# Mutational analysis of a minibinder against an EthD domain-containing protein

The target is an EthD domain-containing protein from Actinomycetes.

Target sequence: MAESLLLAWASPASQESLAEFDTWYDEVHIPELRAAIPSISRVQRFQLVDPANGPTGRYLAVYEMDDADVAAAAAALGGGVKSGRIRMTAAMDTAITPPVTQWYQAHQA

Starting binder sequence: SEREREIREKLRQGEEFMRFLRESARRAEGQPPAAARELLRQAAELERLARAVRAGNLEDFELFKELLEDRMARYI

Here is the predicted structure of the unmutated complex.
Amino acid sequence: MAESLLLAWASPASQESLAEFDTWYDEVHIPELRAAIPSISRVQRFQLVDPANGPTGRYLAVYEMDDADVAAAAAALGGGVKSGRIRMTAAMDTAITPPVTQWYQAHQA
Amino acid sequence: SEREREIREKLRQGEEFMRFLRESARRAEGQPPAAARELLRQAAELERLARAVRAGNLEDFELFKELLEDRMARYI
Repeated sequence: MAESLLLAWASPASQESLAEFDTWYDEVHIPELRAAIPSISRVQRFQLVDPANGPTGRYLAVYEMDDADVAAAAAALGGGVKSGRIRMTAAMDTAITPPVTQWYQAHQA
Repeated sequence: SEREREIREKLRQGEEFMRFLRESARRAEGQPPAAARELLRQAAELERLARAVRAGNLEDFELFKELLEDRMARYI
């Protein structure tokens, strides 16, 4: 059961880069994030769809975490970036729709 | 020393990140020109600081490190 989420918006640099971006994401990025944030229990990737116009070129990775300590997870991600353990790719759009991260905690009403 | 090793490692990370920025700008070719120029501006800013650090201006090392780490976090 997920206690928190990381929503990571990141899109390929172009249609031509899509395969490279997907390979990097699945084979490099997700493993590096899982190593940095052990509470990650499930990762699923989605494509943004405009109901009127169909699939877009924007993608979302949803990381489910079993730990509600969002601050600790965000600090671990930052540490991985600072140390070089979490790498980046030029196959990702850095210019027009750069990556965005959002952190969520399970909401109990 | 540990400090000399840290400086060399951050300079290496900076070179790698500057290559990333330049390759990203190249892939943005044919997009709005402002997007590619901003990536190249960031690379030039980091290169200027890296040169100062290599020349022995260690007061700039903390600025270089902070800028590098901040910018890397934007692209993950």

All structures and binding changes described here are computational predictions, not laboratory measurements.

## Step 1: Q13Y/F20Y

The calculation strongly disfavors the binder mutations Q13Y/F20Y and yields no reliable complex. In the starting design, Q13 hydrogen-bonds to the backbone of target K82 and S83, while F20 rests against target M88, T89, A90 and T94. A bulky ring at 13 or an added hydroxyl at 20 may fit poorly.

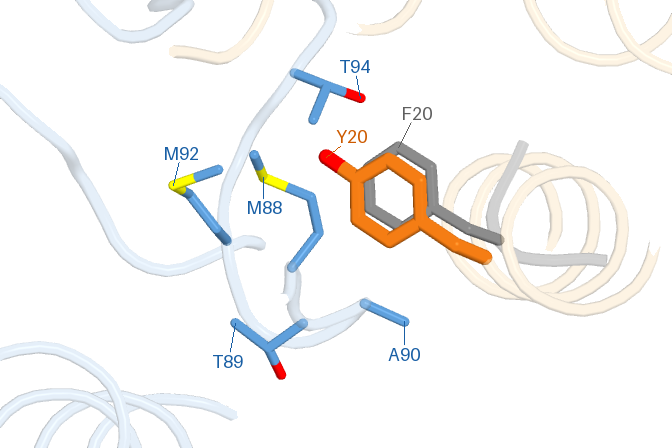
F20Y beside target M88, T89, A90 and T94, with the old side chain gray, the new one orange and target residues blue. Throughout, dashed lines are the polar contacts of just the one model drawn; the text follows the consensus of the predictions, so the two can differ.

## Step 2: A73M

A73M is favored by the calculation. In helix 3, alanine only grazes target V81, whereas methionine lies against both V81 and G78. The longer, flexible side chain probably covers nonpolar surface that alanine cannot reach. This design becomes the running best.

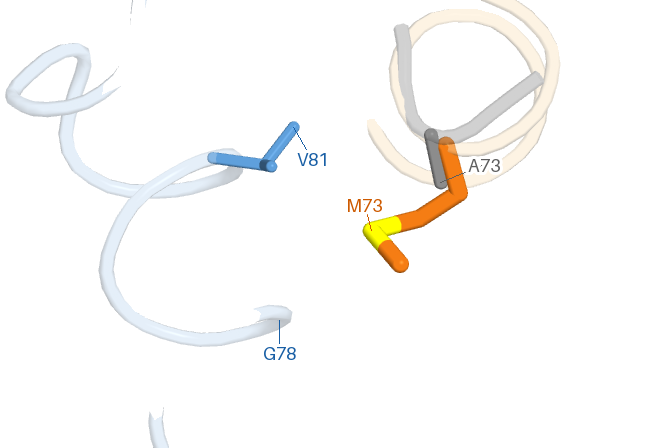
A73M with target G78 and V81.

## Step 3: P32V/L39Y

P32V/L39Y is disfavored relative to the running best. Valine preserves the loop's contact with target I96. In helix 2, Y39 replaces a marginal leucine contact with hydrogen bonds to target T94 and the backbone of T94 and A95. However, binder F20 and S24 lose target T94, and binder Q31 loses target I96, which may outweigh the new bonds.

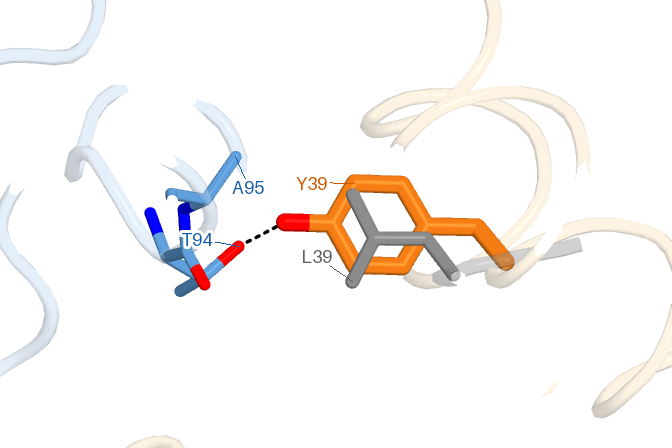
L39Y with target T94 and A95.

## Step 4: Q13V/Q31R/L63E

The calculation favors Q13V/Q31R/L63E, and all three are carried forward. V13 trades glutamine's backbone hydrogen bonds for contact with target G84. R31 only brushes target I96, which Q31 lay against, and position 63 stays off the interface. Binder M73 gains target K82, while target M88 exchanges binder I76 for Y75. The gain cannot be assigned to one mutation.

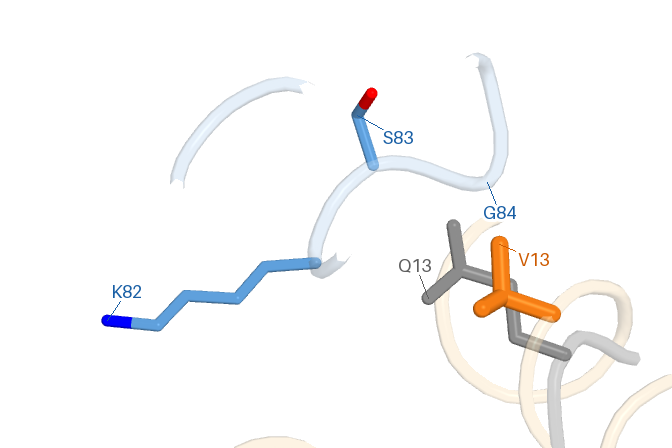
Q13V with target K82, S83 and G84.

## Step 5: V13L/M72D/Y75Q

V13L/M72D/Y75Q is strongly disfavored, leaving no dependable binding pose. In the running best, V13 meets target G84, M72 covers target V81, K82 and M88, and Y75 touches target M88 and T94. Placing charged and polar groups on this greasy face of helix 3 is a plausible cause.

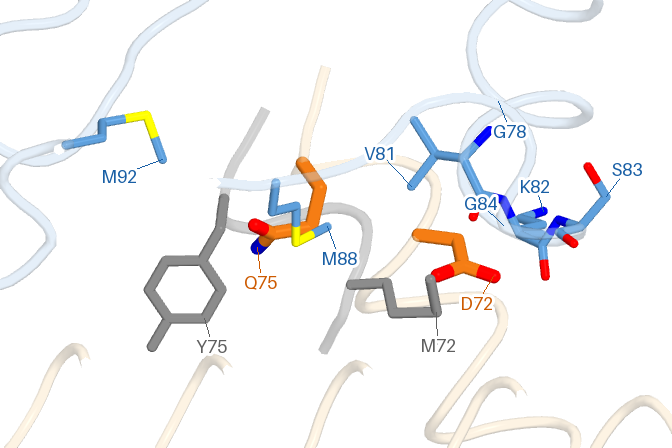
M72D/Y75Q laid onto the earlier design's pose, near target V81, K82 and M88.

## Step 6: R27L/E69L

The calculation also weighs heavily against R27L/E69L. In helix 1, L27 still touches target A90 but cannot form arginine's salt bridge with target E20. L69 keeps target K82 and adds V81, yet binder F20, M72 and M73 lose target A90, K82 and G78, respectively. The missing charge pair may account for part of the decline.

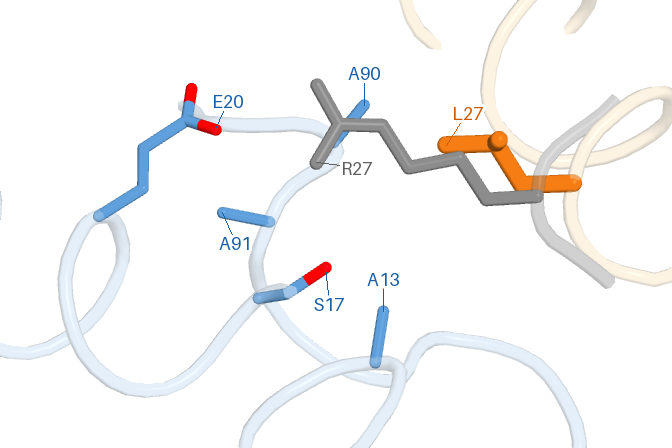
R27L with target S17, E20 and A90.

## Step 7: F20D/L39D/M72E

With F20D/L39D/M72E, the design is strongly disfavored and cannot be placed reliably on the target. L39 had little contact, but F20 and M72 both covered target M88 and nearby residues. Carboxylates are costly to remove from water and probably make poor substitutes there.

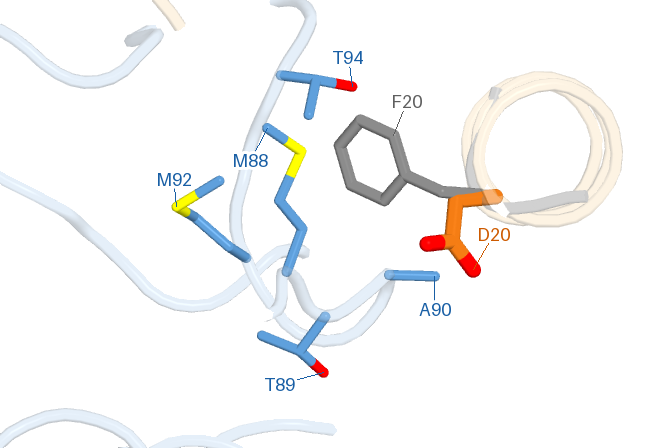
F20D laid onto the earlier design's pose, near target M88, T89, A90 and T94.

## Step 8: P32L/L39H

P32L/L39H is favored by the calculation and gives the new running best. Leucine maintains the nonpolar contact with target I96. H39 hydrogen-bonds to target T94, which L39 scarcely reached, and binder V13 gains target S83. Histidine may supply a polar partner without the crowding of a larger tyrosine, although its effect is not isolated.

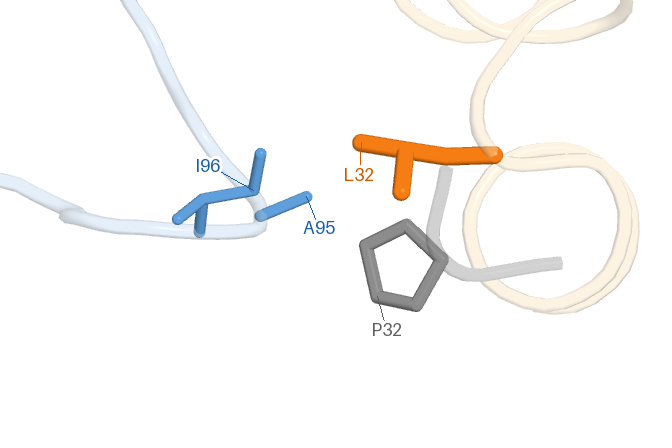
P32L with target A95 and I96.

## Step 9: E15A/E69D/D70E

E15A/E69D/D70E makes little difference to the calculation and is not retained. Binder positions 15 and 70 have no persistent target contact in either form. D69 keeps glutamate's charge and its contact with target K82, while binder V13 loses target S83.

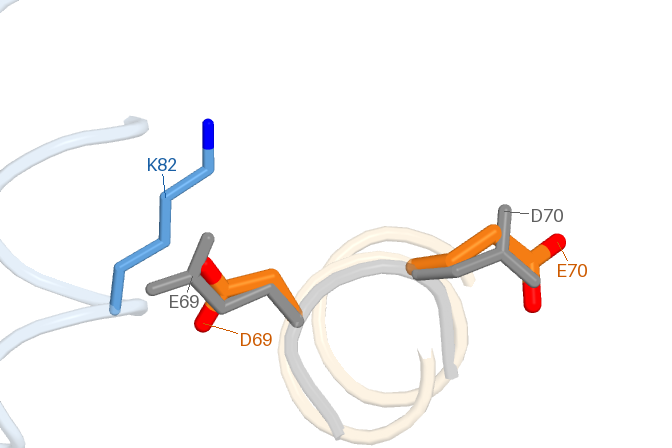
E69D/D70E with target K82.

## Step 10: S24N/L32I

The calculation disfavors S24N/L32I. Where serine in helix 1 made only glancing contacts, N24 meets target A90 and hydrogen-bonds to target T94 and the M92 backbone. I32 keeps target I96. Binder R27 gains hydrogen bonds and binder A35 reaches target A95, while V13 loses target S83. These mostly added contacts do not explain the outcome.

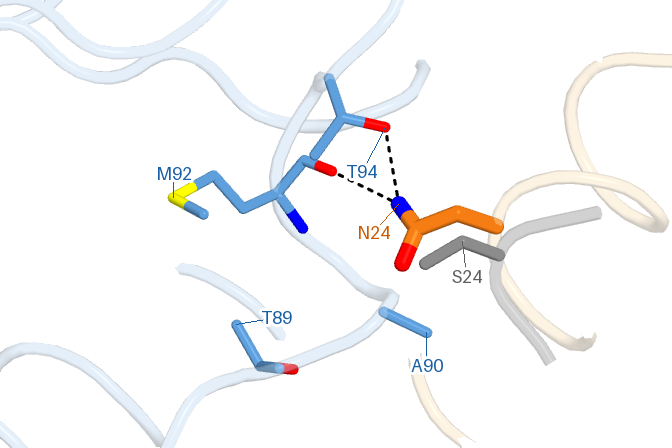
S24N with target T89, A90, M92 and T94.

## Step 11: E9D/E69D

E9D/E69D is essentially neutral, so the running best stands. Both mutations shorten an acidic side chain. Position 9 remains clear of the target, D69 stays against target K82, and binder V13 again loses target S83.

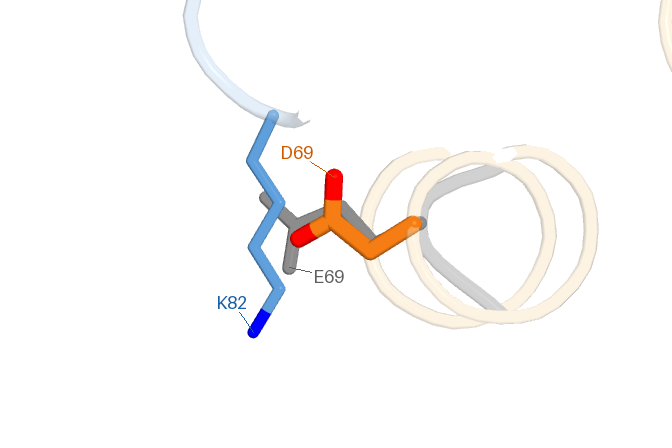
E69D with target K82.

## Step 12: V13S/R31E/M72R

V13S/R31E/M72R is strongly disfavored by the calculation, and no credible complex emerges. In the running best, V13 contacts target S83 and G84, and R31 now forms a salt bridge with target E16. Glutamate at 31 would oppose that charge, while arginine at 72 would replace methionine beside target V81, M88 and the positive K82. Any of the three could contribute.

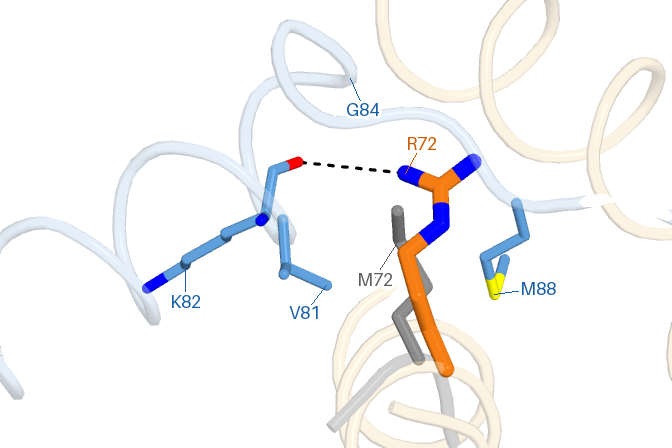
M72R with target V81, K82, G84 and M88.

## Step 13: F17G/Y75F

The calculation strongly disfavors F17G/Y75F. Glycine abolishes the contact of F17 with target M88 and may destabilize helix 1. F75 keeps target T94 but exchanges M88 for P99, and binder M72 loses target V81 and M88. Gains elsewhere, including a salt bridge from binder E69 to target K82, apparently cannot compensate for uncovering M88.

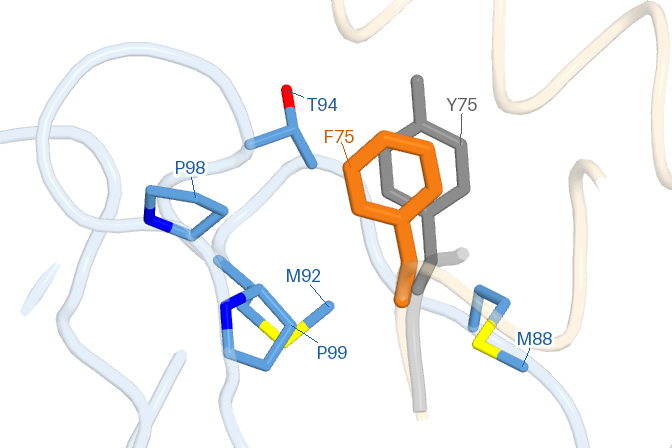
Y75F with target M88, T94 and P99.

## Step 14: E15A/E69D/R71Q

E15A/E69D/R71Q is neither favored nor disfavored, and is set aside. Binder positions 15 and 71 do not engage the target before or after, which probably explains why their charges are dispensable. D69 still meets target K82, and binder V13 loses target S83.

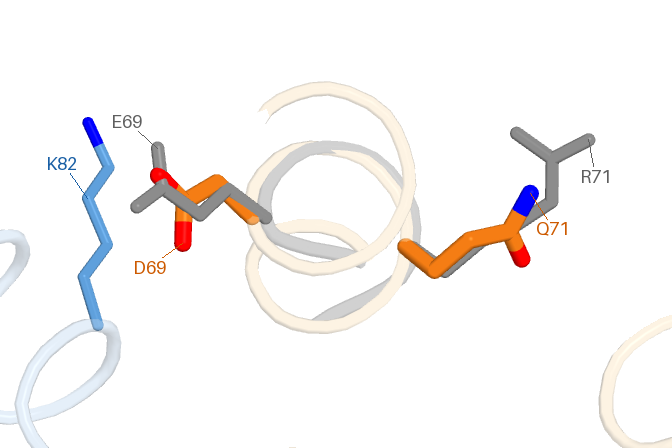
E69D/R71Q with target K82.

## Step 15: V13I/F20A/I76Y

V13I/F20A/I76Y is heavily disfavored. I13 keeps only target G84, and A20 loses target M88 and merely skims T89, A90 and T94. The terminal Y76 retains target L77 and V81 and adds a backbone hydrogen bond to target T101. Although binder S24 gains hydrogen bonds, R27 loses its salt bridge and M72 loses target M88. Removing the ring at 20 may unsettle the surrounding interface.

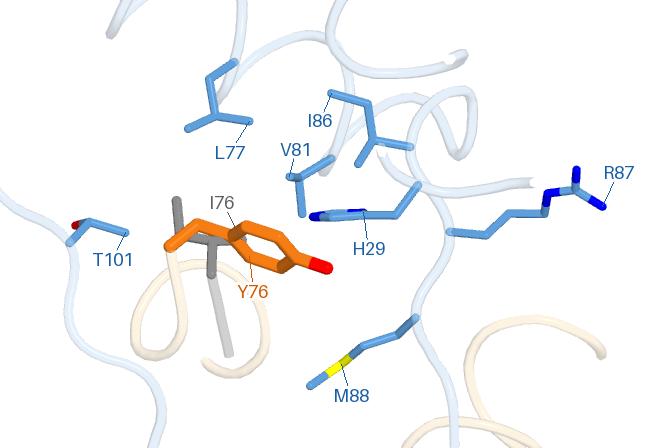
I76Y with target L77, V81 and T101.

## Step 16: E69D

E69D alone leaves the calculated outcome about the same and is not kept. Either acid contacts target K82, suggesting that the exact length matters little. The accompanying loss of contact between binder V13 and target S83 carries no evident cost.

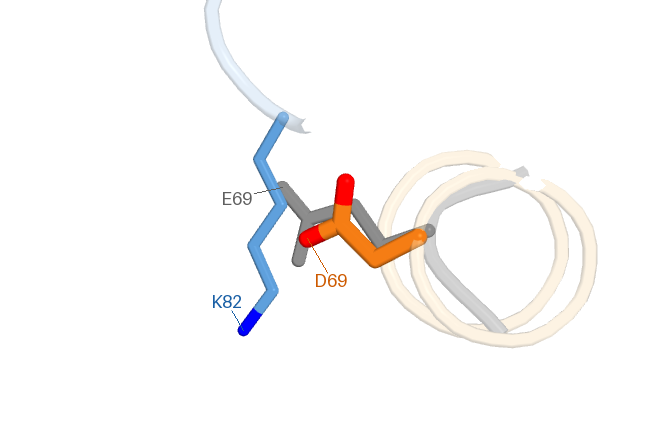
The single mutation E69D with target K82.

## Step 17: E23K/L32Y

The calculation shows no clear preference for E23K/L32Y over the running best. K23 touches target A90 as glutamate did, and Y32 spans target A95 as well as I96. Binder F20, R27 and A35 gain contacts while V13 loses target S83, with no net benefit.

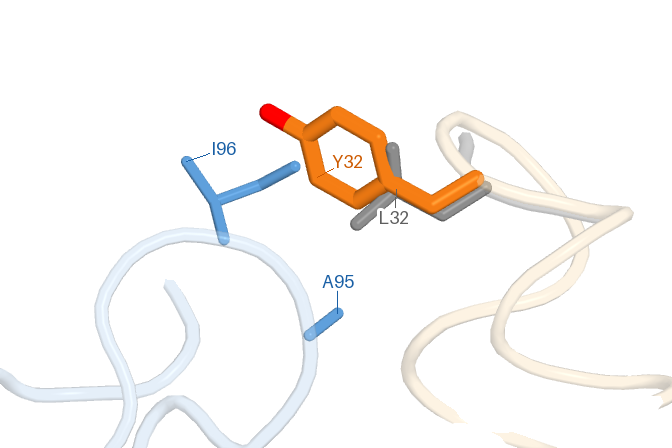
L32Y with target A95 and I96.

## The best design and what the target wants

The best design is that of step 8, carrying Q13V/Q31R/P32L/L39H/L63E/A73M. The calculation strongly favors it over the start and models its interface with confidence.

Final binder sequence: SEREREIREKLRVGEEFMRFLRESARRAEGRLPAAAREHLRQAAELERLARAVRAGNLEDFEEFKELLEDRMMRYI

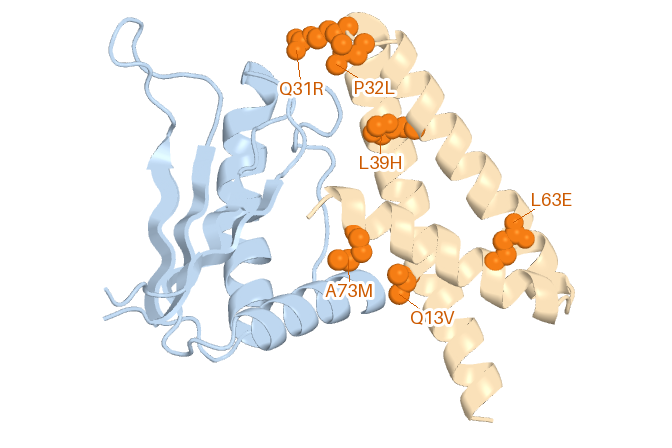
The final complex, with the target pale blue, the binder pale orange and side chains that differ from the start as orange spheres.

The predictions favor large hydrophobic or aromatic side chains around target M88, supplied by binder F17, F20, M72 and Y75. Binder M73 and I76 extend this cover over the target helix bearing L77, G78 and V81. Methionine at 73 is the only individually demonstrated gain; the other preferences are inferred from combined mutations or modelled contacts.

Around this core, the favored design pairs binder R27 and R31 with target E20 and E16, and hydrogen-bonds binder K10 to the target K82 backbone and binder H39 to target T94. It places a compact valine at 13 beside target S83 and G84, and leucine at 32 against target I96. Either acid serves at binder 69, and positions 9, 15, 23, 70 and 71 tolerate the substitutions tried.

The predictions argue against putting charge at binder 20 or 72, stripping the rings from 17 or 20, or removing the positive charges that face the target's glutamates. Extra hydrogen bonds do not by themselves ensure better predicted binding, especially when established nonpolar contacts are lost.